# Side-chain changes in a minibinder against a DUF4352 protein

The target is a DUF4352 domain-containing protein from Actinomycetes.

Target sequence: MESSSPTPSAATTTSEPTPDTANSKGFSEGSKYVWSDDVEVSIVKVKFSKMTKADVEDVDPDGKVGQDLVRFYMRVRNGSTAPLDDVAGEVTVSYGADGEQAEQRFTKDQEFEEFGTIRAGRAKTISETYAIPRKAQGDVTLDFDLDLGTHEVATFSGPVR

Starting binder sequence: GLTMKERLSYLPEEYNEAKRRYIALRKIYRASGEAYEEKIEAREEYKRIRKEFYELLKEAKKR

Predicted starting complex, target first:
């Protein structure tokens, strides 16, 4: 029972020694992270907006009207030979010198989709929106995790505008 | 059952809390191999809440 559990050795968290130049990519057009099995993730678009009264009233009452928002469009392409099943696409966004974690927000103009299954040779793009103060938008880090147990975290960092 | 407005009053924060909890446990697991079962439970709970919340948001947009 415990032995059937995918309790991997600690090695799953030690697979990514980082050189001095870091493997992180910027948010500029064409930047992408490619895993060894030819699966890729890229930030294909970034959209800037402000939280509206309708957003707060109709979809996200924890938001604040006027809050600065950044929407990241993330594309995963499955260049491997097998399907990617149950892709979570876990995203963590942080900003500024102290690495403050951005809160995810929800707006009326979003589509609410999940990656799910991505067949070999196919791609899917979803978006997520985060509250990032305009003054901090020059220093943003986005960590993307397929969360399949076999791929390290992909990091994108730099100015988003 | 709860109304759409009642569910919108708590689901966004519940979603964010579930996501944060799962990410924190995943970091612990990646660093030490500990908390595997807690990580799995948190992932399933986060996915359940996300599905419920995204279904609610899709309905809320139609208004």
């Amino acid at each position: 029972m415990e032995s059937s559990s995918p309790t991997p050795s600690a090695a799953t968290t030690t697979s990514e020694p980082t050189p001095d130049t870091a493997n992180s990519k910027g948010f500029s057009e064409g930047s992408k992270y490619v895993w060894s099995d030819d699966v890729e993730v890229s930030i294909v678009k970034v959209k800037f907006s402000k939280m509206t009264k309708a957003d707060v009233e109709d979809v996200d009452p924890d938001g604040k009207v006027g809050q600065d928002l950044v929407r990241f469009y993330m594309r995963v392409r499955n260049g491997s030979t097998a399907p990617l099943d149950d892709v979570a696409g876990e995203v963590t966004v942080s900003y500024g010198a102290d690495g403050e974690q951005a809160e995810q927000r929800f707006t009326k103009d979003q589509e609410f989709e999940e990656f799910g299954t991505i067949r070999a040779g196919r791609a899917k793009t979803i978006s997520e929106t985060y509250a990032i103060p305009r003054k901090a938008q020059g220093d943003v880090t986005l960590d993307f995790d397929l969360d399949l147990g076999t791929h390290e975290v992909a990091t994108f960092s730099g100015p988003v505008r | 059952g709860l109304t759409m407005k009642e569910r919108l009053s708590y689901l966004p924060e519940e979603y964010n809390e579930a996501k944060r909890r799962y990410i924190a446990l995943r970091k612990i697991y990646r660093a030490s191999g500990e908390a595997y079962e807690e990580k799995i439970e948190a992932r399933e709970e986060y996915k359940r809440i996300r599905k419920e919340f995204y279904e609610l948001l899709k309905e809320a947009k139609k208004r």

All structures and effects described here were predicted by computation at the binding interface, not measured.

## L57F

Leu57, in the binder's second helix, lay against the target's Val59, Phe106 and Phe112. With phenylalanine in its place, predicted affinity fell sharply. No reliable binding arrangement emerged, suggesting that this hydrophobic patch had little room for a larger, rigid ring.

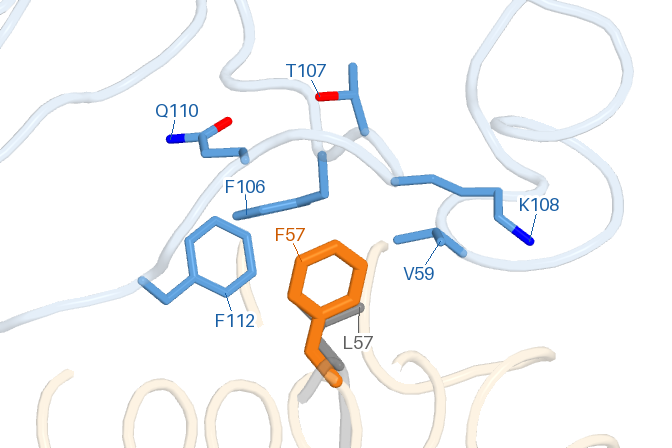
L57F beside target Val59, Phe106 and Phe112, with the old side chain gray, the new one orange and target residues blue. Here and below, any dashes link polar atoms that lie close in one sampled model; the text follows the consensus of the predictions, so the two can differ.

## Y22R

In the binder's first helix, Tyr22 rested against target Glu90 and Asp147, hydrogen bonding to the latter. The arginine variant was expected to be a weaker binder. Arg22 formed a salt bridge with Glu90 but left Asp147, and binder Lys19, Arg30 and Tyr46 lost polar contacts. The new charge pair apparently could not make up for these losses.

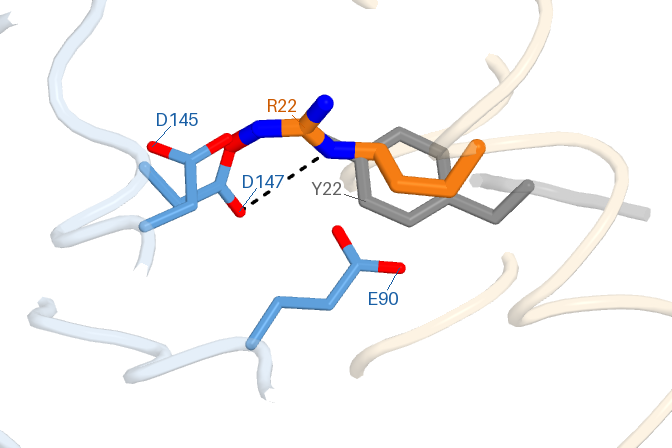
Y22R with target Glu90, Asp145 and Asp147.

## N16Y

Asn16, in the first helix, only grazed the target's Gln104 and Arg105. Tyrosine here raised predicted affinity, and the variant became the parent sequence. Tyr16 hydrogen bonded to Arg105 and the Gln104 backbone and leaned against Phe106. Its greater reach and its pairing of a ring with a hydroxyl probably suited this partly polar, partly aromatic loop.

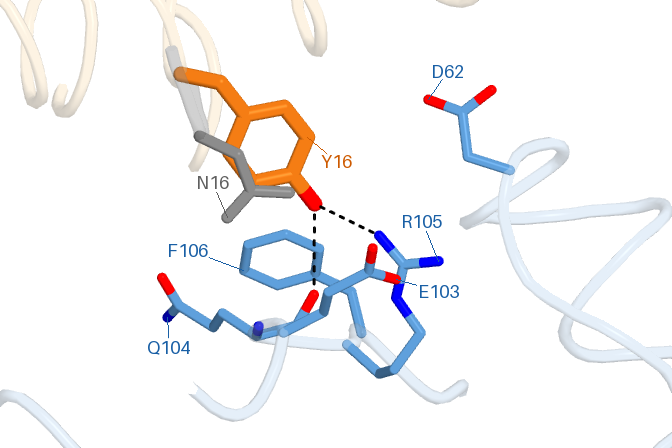
N16Y with target Gln104, Arg105 and Phe106.

## Y15F, R26M and K61F

In the first helix, Tyr15 hydrogen bonded to target Gln104 and touched Phe106, while Arg26 formed salt bridges with Asp145 and Asp147. Lys61, late in the second helix, contacted target Lys108 and Phe112 and bonded to Glu111 and the Gln110 backbone.

Computed binding went down steeply when all three were replaced, and the complex could not be modelled with confidence. Each change removed a polar group that had a partner, so any could have contributed.

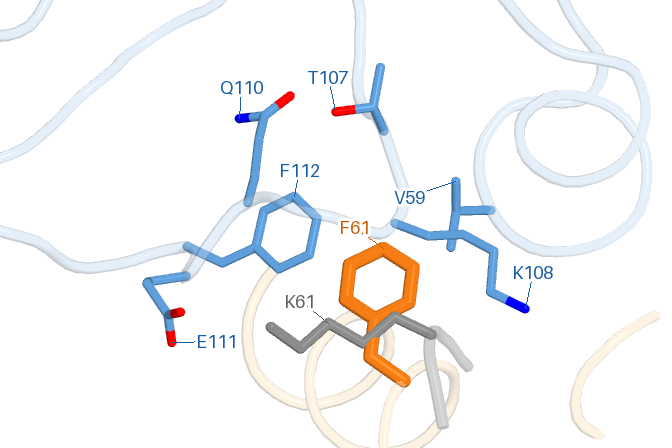
K61F laid onto the parent sequence's pose, with target Lys108, Gln110, Glu111 and Phe112.

## Y46D

Tyr46, in the second helix, sat against target Glu90 and hydrogen bonded to it. Aspartate was expected to reduce affinity greatly. It put a negative charge near Glu90, and binder Arg50 lost its salt bridge to target Glu114. Repulsion on this acidic surface was a likely cause.

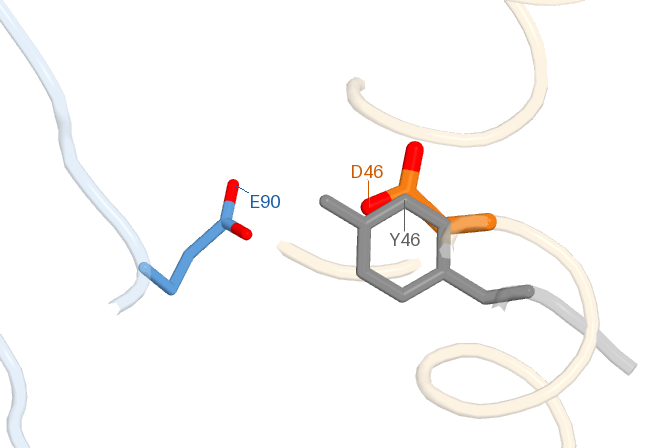
Y46D with target Glu90.

## R63Y

The binder's last residue, Arg63, made a salt bridge with target Asp58 and a backbone hydrogen bond to Lys108. Predicted affinity decreased with tyrosine. Tyr63 merely brushed both residues, suggesting that a neutral ring was a poor substitute for the charge pair.

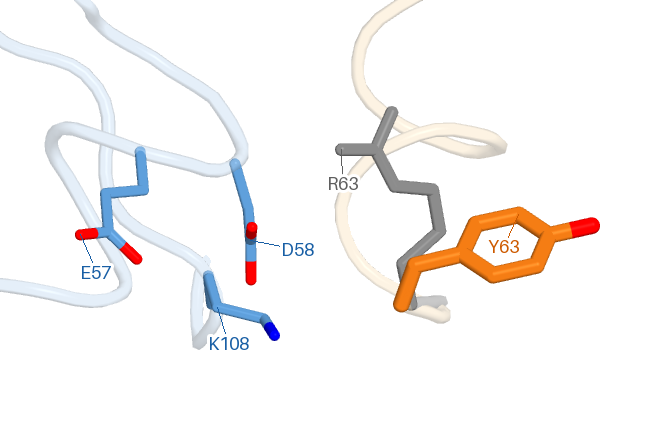
R63Y with target Asp58 and Lys108.

## Y16R, I28L and Y54I

Tyr16 engaged the target loop from Gln104 to Phe106, while Ile28, in the same helix, had no stable target contact. Tyr54, in the second helix, covered target Phe112, Glu113 and Glu114.

Together, these changes were expected to reduce affinity. Arg16 formed salt bridges with target Asp60 and Asp62 but lay near the positive Arg105. Ile54 no longer reached Glu113, and Leu28 stayed out of contact. Repulsion or lost aromatic packing may have mattered, but neither was isolated.

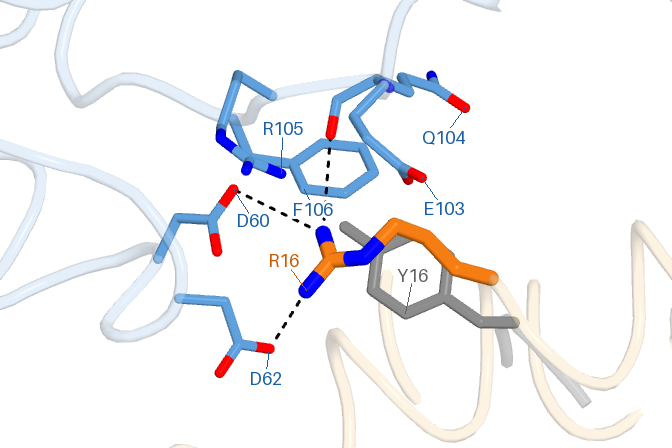
Y16R with target Asp60, Asp62 and Arg105.

## L8F, Y16G and Y54R

Leu8, early in the first helix, lightly touched target Asp58, Val59 and Pro61. It was changed along with Tyr16 and Tyr54, which met the target around Phe106 and Phe112 respectively.

The result was expected to be a much weaker binder and had no dependable modelled pose. Losing both tyrosines, adding bulk at position 8 or loosening the helix with glycine could each have played a part.

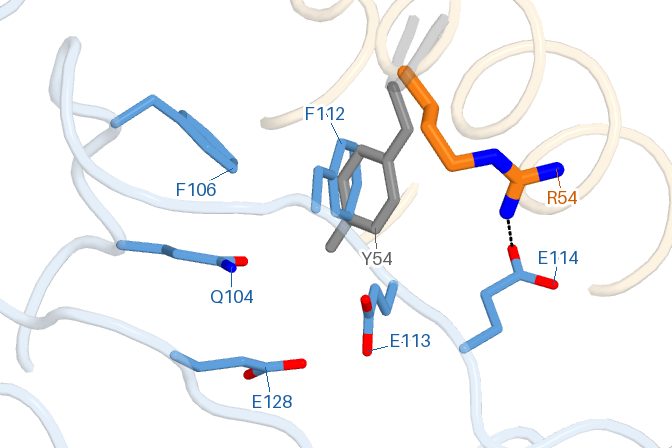
Y54R with target Phe106, Phe112, Glu113 and Glu114.

## R43D

From the second helix, Arg43 formed salt bridges and hydrogen bonds with target Asp86 and Asp147. Reversing its charge lowered predicted affinity. Asp43 found no lasting partner, and binder Tyr22 and Arg26 also lost their hold on Asp147. A short acidic side chain presumably could not secure this acidic region.

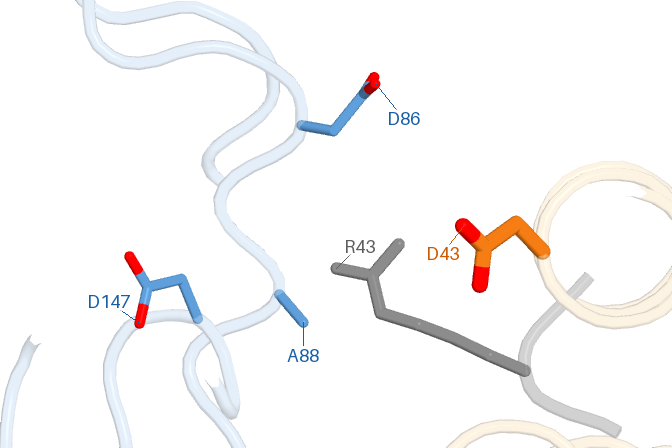
R43D with target Asp86 and Asp147.

## L8V

This variant shortened only Leu8, which skimmed the target's Asp58, Val59 and Pro61. Computed binding dropped substantially. Val8 made no consistent target contact, and the distant binder Tyr46 lost its hydrogen bond to Glu90. Valine is less favorable in helices than leucine, which may have contributed, but the contacts did not explain so large an effect.

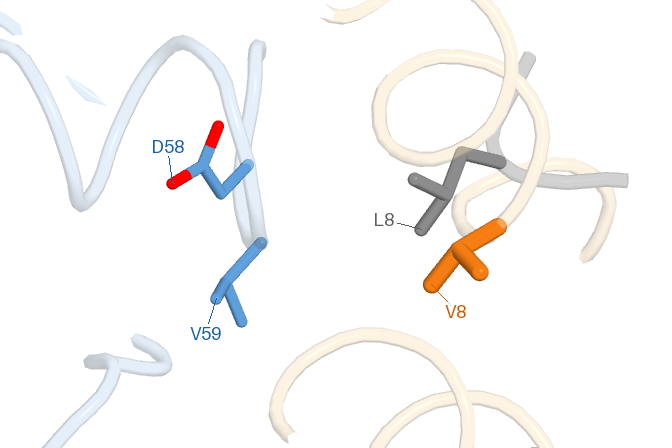
L8V with target Asp58 and Val59.

## Y15G

Binder Tyr15 hydrogen bonded to target Gln104 and nestled against both Gln104 and Phe106. Removing its side chain caused a large fall in predicted affinity, and the binder could not be placed reliably. Glycine probably cost both the contacts with this loop and some helix stability.

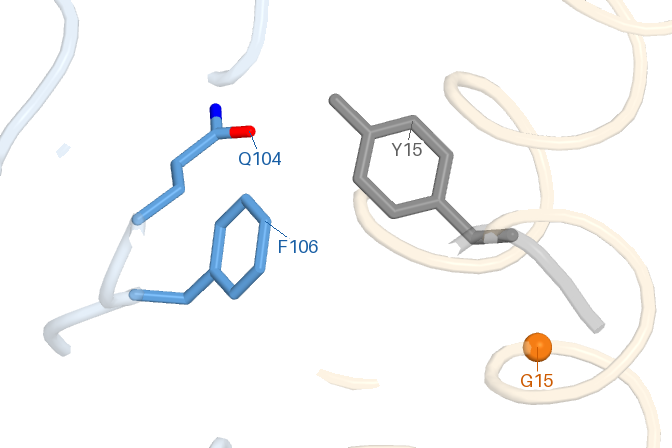
Y15G laid onto the parent sequence's pose, with target Gln104 and Phe106.

## R26K, R50K and E52A

Arg26 paired with target Asp145 and Asp147. In the second helix, Arg50 paired with target Glu90 and Glu114, while Glu52 had no regular partner on the target.

The combination was expected to enhance affinity and became the parent sequence. Lys26 kept both aspartates and added a salt bridge to Glu90. Lys50 touched Glu114 without retaining either salt bridge, Ala52 remained out of contact, and binder Tyr46 lost its hydrogen bond to Glu90. Lysine's fit among the acids or alanine's preference for helices may have helped, but no single change could be credited.

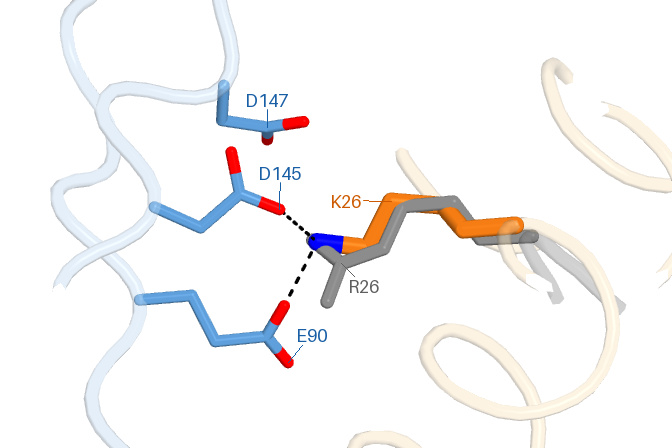
R26K with target Glu90, Asp145 and Asp147.

## P12Y

Pro12, in the first helix, made only a glancing contact with target Asp62. With tyrosine, predicted affinity increased, and this variant became the parent sequence.

Tyr12 lay against target Arg105 and Phe106 and hydrogen bonded to Arg105, while binder Tyr16 gave up its contacts with that loop. Binder Leu8 settled against Val59 and Ser9 hydrogen bonded to Asp62, although Glu13 came near the same acid. Position 12 may have offered a better approach to the loop, and removing proline may have steadied the helix.

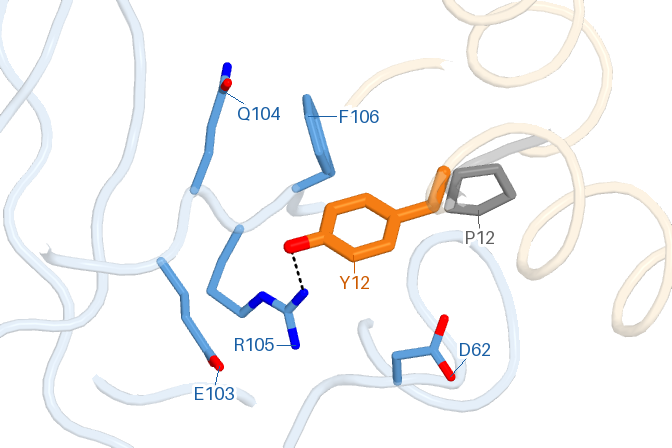
P12Y with target Asp62, Arg105 and Phe106.

## K58E

Lys58, in the second helix, touched target Phe112 and hydrogen bonded to its backbone. Predicted affinity was essentially unchanged with glutamate, so the parent sequence was kept. Glu58 preserved both interactions, suggesting that they did not depend on a positive charge.

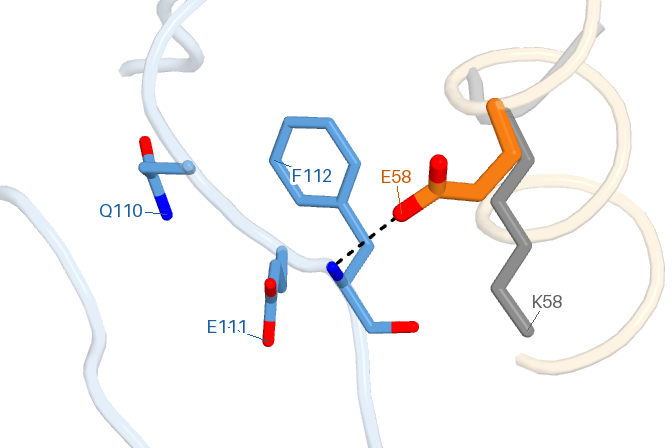
K58E with target Gln110, Glu111 and Phe112.

## K47Y, K51P and K61W

Along the second helix, Lys47 formed a salt bridge with target Asp86, Lys51 just reached Glu114, and Lys61 bonded to Glu111 and the Gln110 backbone. Replacing all three sent computed binding far down.

Tyr47 touched target Ala88 and hydrogen bonded to Asp147. Trp61 lay along Lys108, Gln110 and Glu111 and bonded to the loop's backbone, while Pro51 had no persistent contact. Lost salt bridges or a proline in mid-helix may have outweighed the new interactions, though their effects could not be separated.

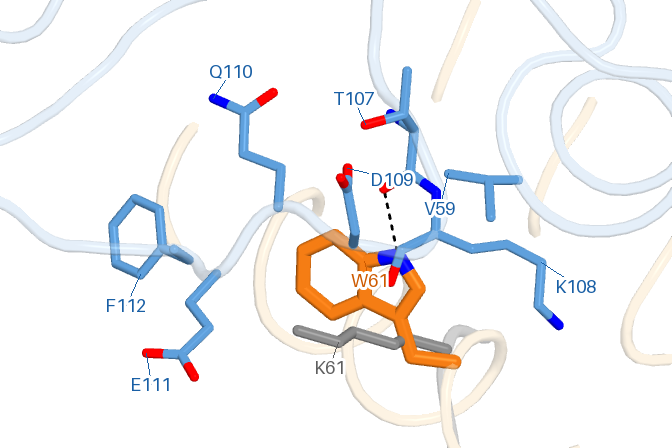
K61W with target Lys108, Gln110 and Glu111.

## E37A, K39M and K58E

Glu37 and Lys39, early in the second helix, had no sustained target contacts, while Lys58 met target Phe112. Computed binding stayed about level, and the changes were not carried forward.

Met39 reached target Leu148, Ala37 remained clear of the target, and Glu58 again held Phe112. Binder Lys26 and Arg30 gained contacts, while Arg43 and Lys61 each lost a salt bridge, so gains and losses may have cancelled.

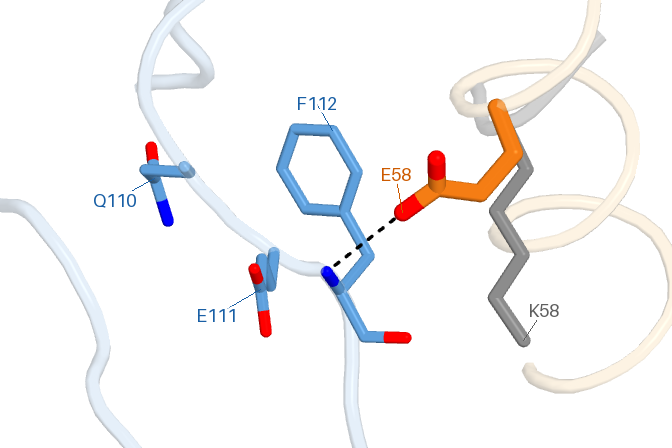
K58E in the combined variant, with target Gln110, Glu111 and Phe112.

## R43K

Binder Arg43 bridged target Asp86 and Asp147 and hydrogen bonded to the Asp86 backbone. The lysine variant was expected to bind about equally well and was not adopted. Lys43 kept only the Asp147 salt bridge, while binder Tyr12 gained a hydrogen bond to the target's Gln104 backbone. Considered alongside R43D, this suggested that positive charge mattered more than arginine's particular shape.

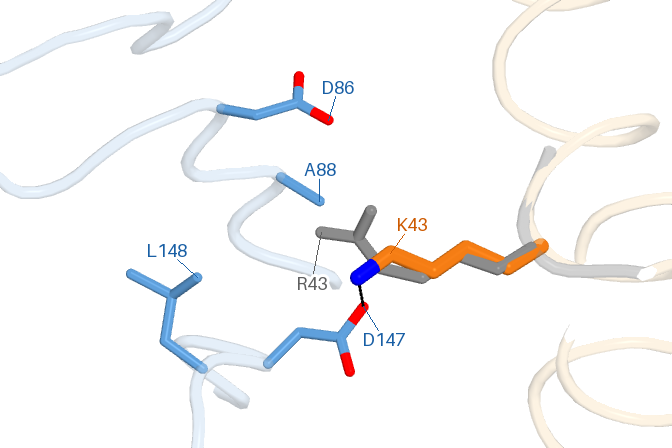
R43K with target Asp86 and Asp147.

## The resulting design and what the target favors

The best design carried P12Y, N16Y, R26K, R50K and E52A. It was expected to be a far stronger binder than the starting sequence, and its interface was modelled with confidence.

Final binder sequence: GLTMKERLSYLYEEYYEAKRRYIALKKIYRASGEAYEEKIEAREEYKRIKKAFYELLKEAKKR

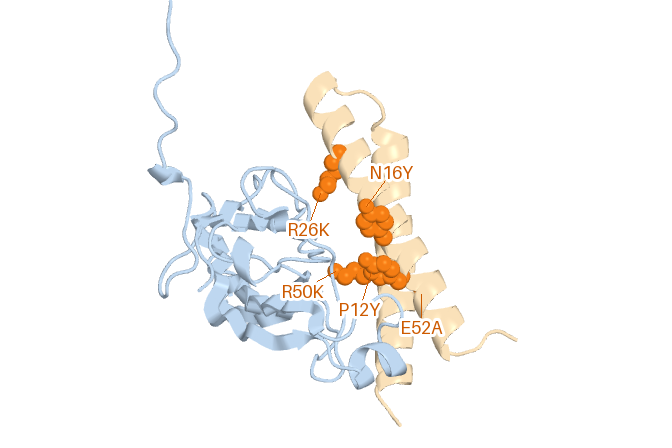
The final complex, with the target pale blue, the binder pale orange and side chains that differ from the start as orange spheres.

The predictions favored tyrosines facing the target loop from Gln104 to Phe106, where a ring and a hydroxyl could both find partners. Binder Tyr12 and Tyr15 filled this role in the final design, with Tyr16 no longer holding the loop. Around target Val59, Phe106 and Phe112, they favored a closely fitted hydrophobic surface, with leucine at binder positions 8 and 57 alongside the aromatic Phe53 and Tyr54.

At the acidic region formed by target Asp86, Glu90, Asp145 and Asp147, the predictions favored positive side chains at binder positions 26, 43 and 47, with tyrosine retained at 22. Position 43 accepted lysine or arginine. At the binder's C-terminal end, Lys61 paired with target Glu111, arginine was preferred to tyrosine at 63, and position 58 tolerated either charge.

The predictions argued against acids at binder positions 43 and 46, phenylalanine at 57, valine at 8 and glycine at 15. Proline in the middle of a helix was also suspect, although it was introduced only alongside other changes.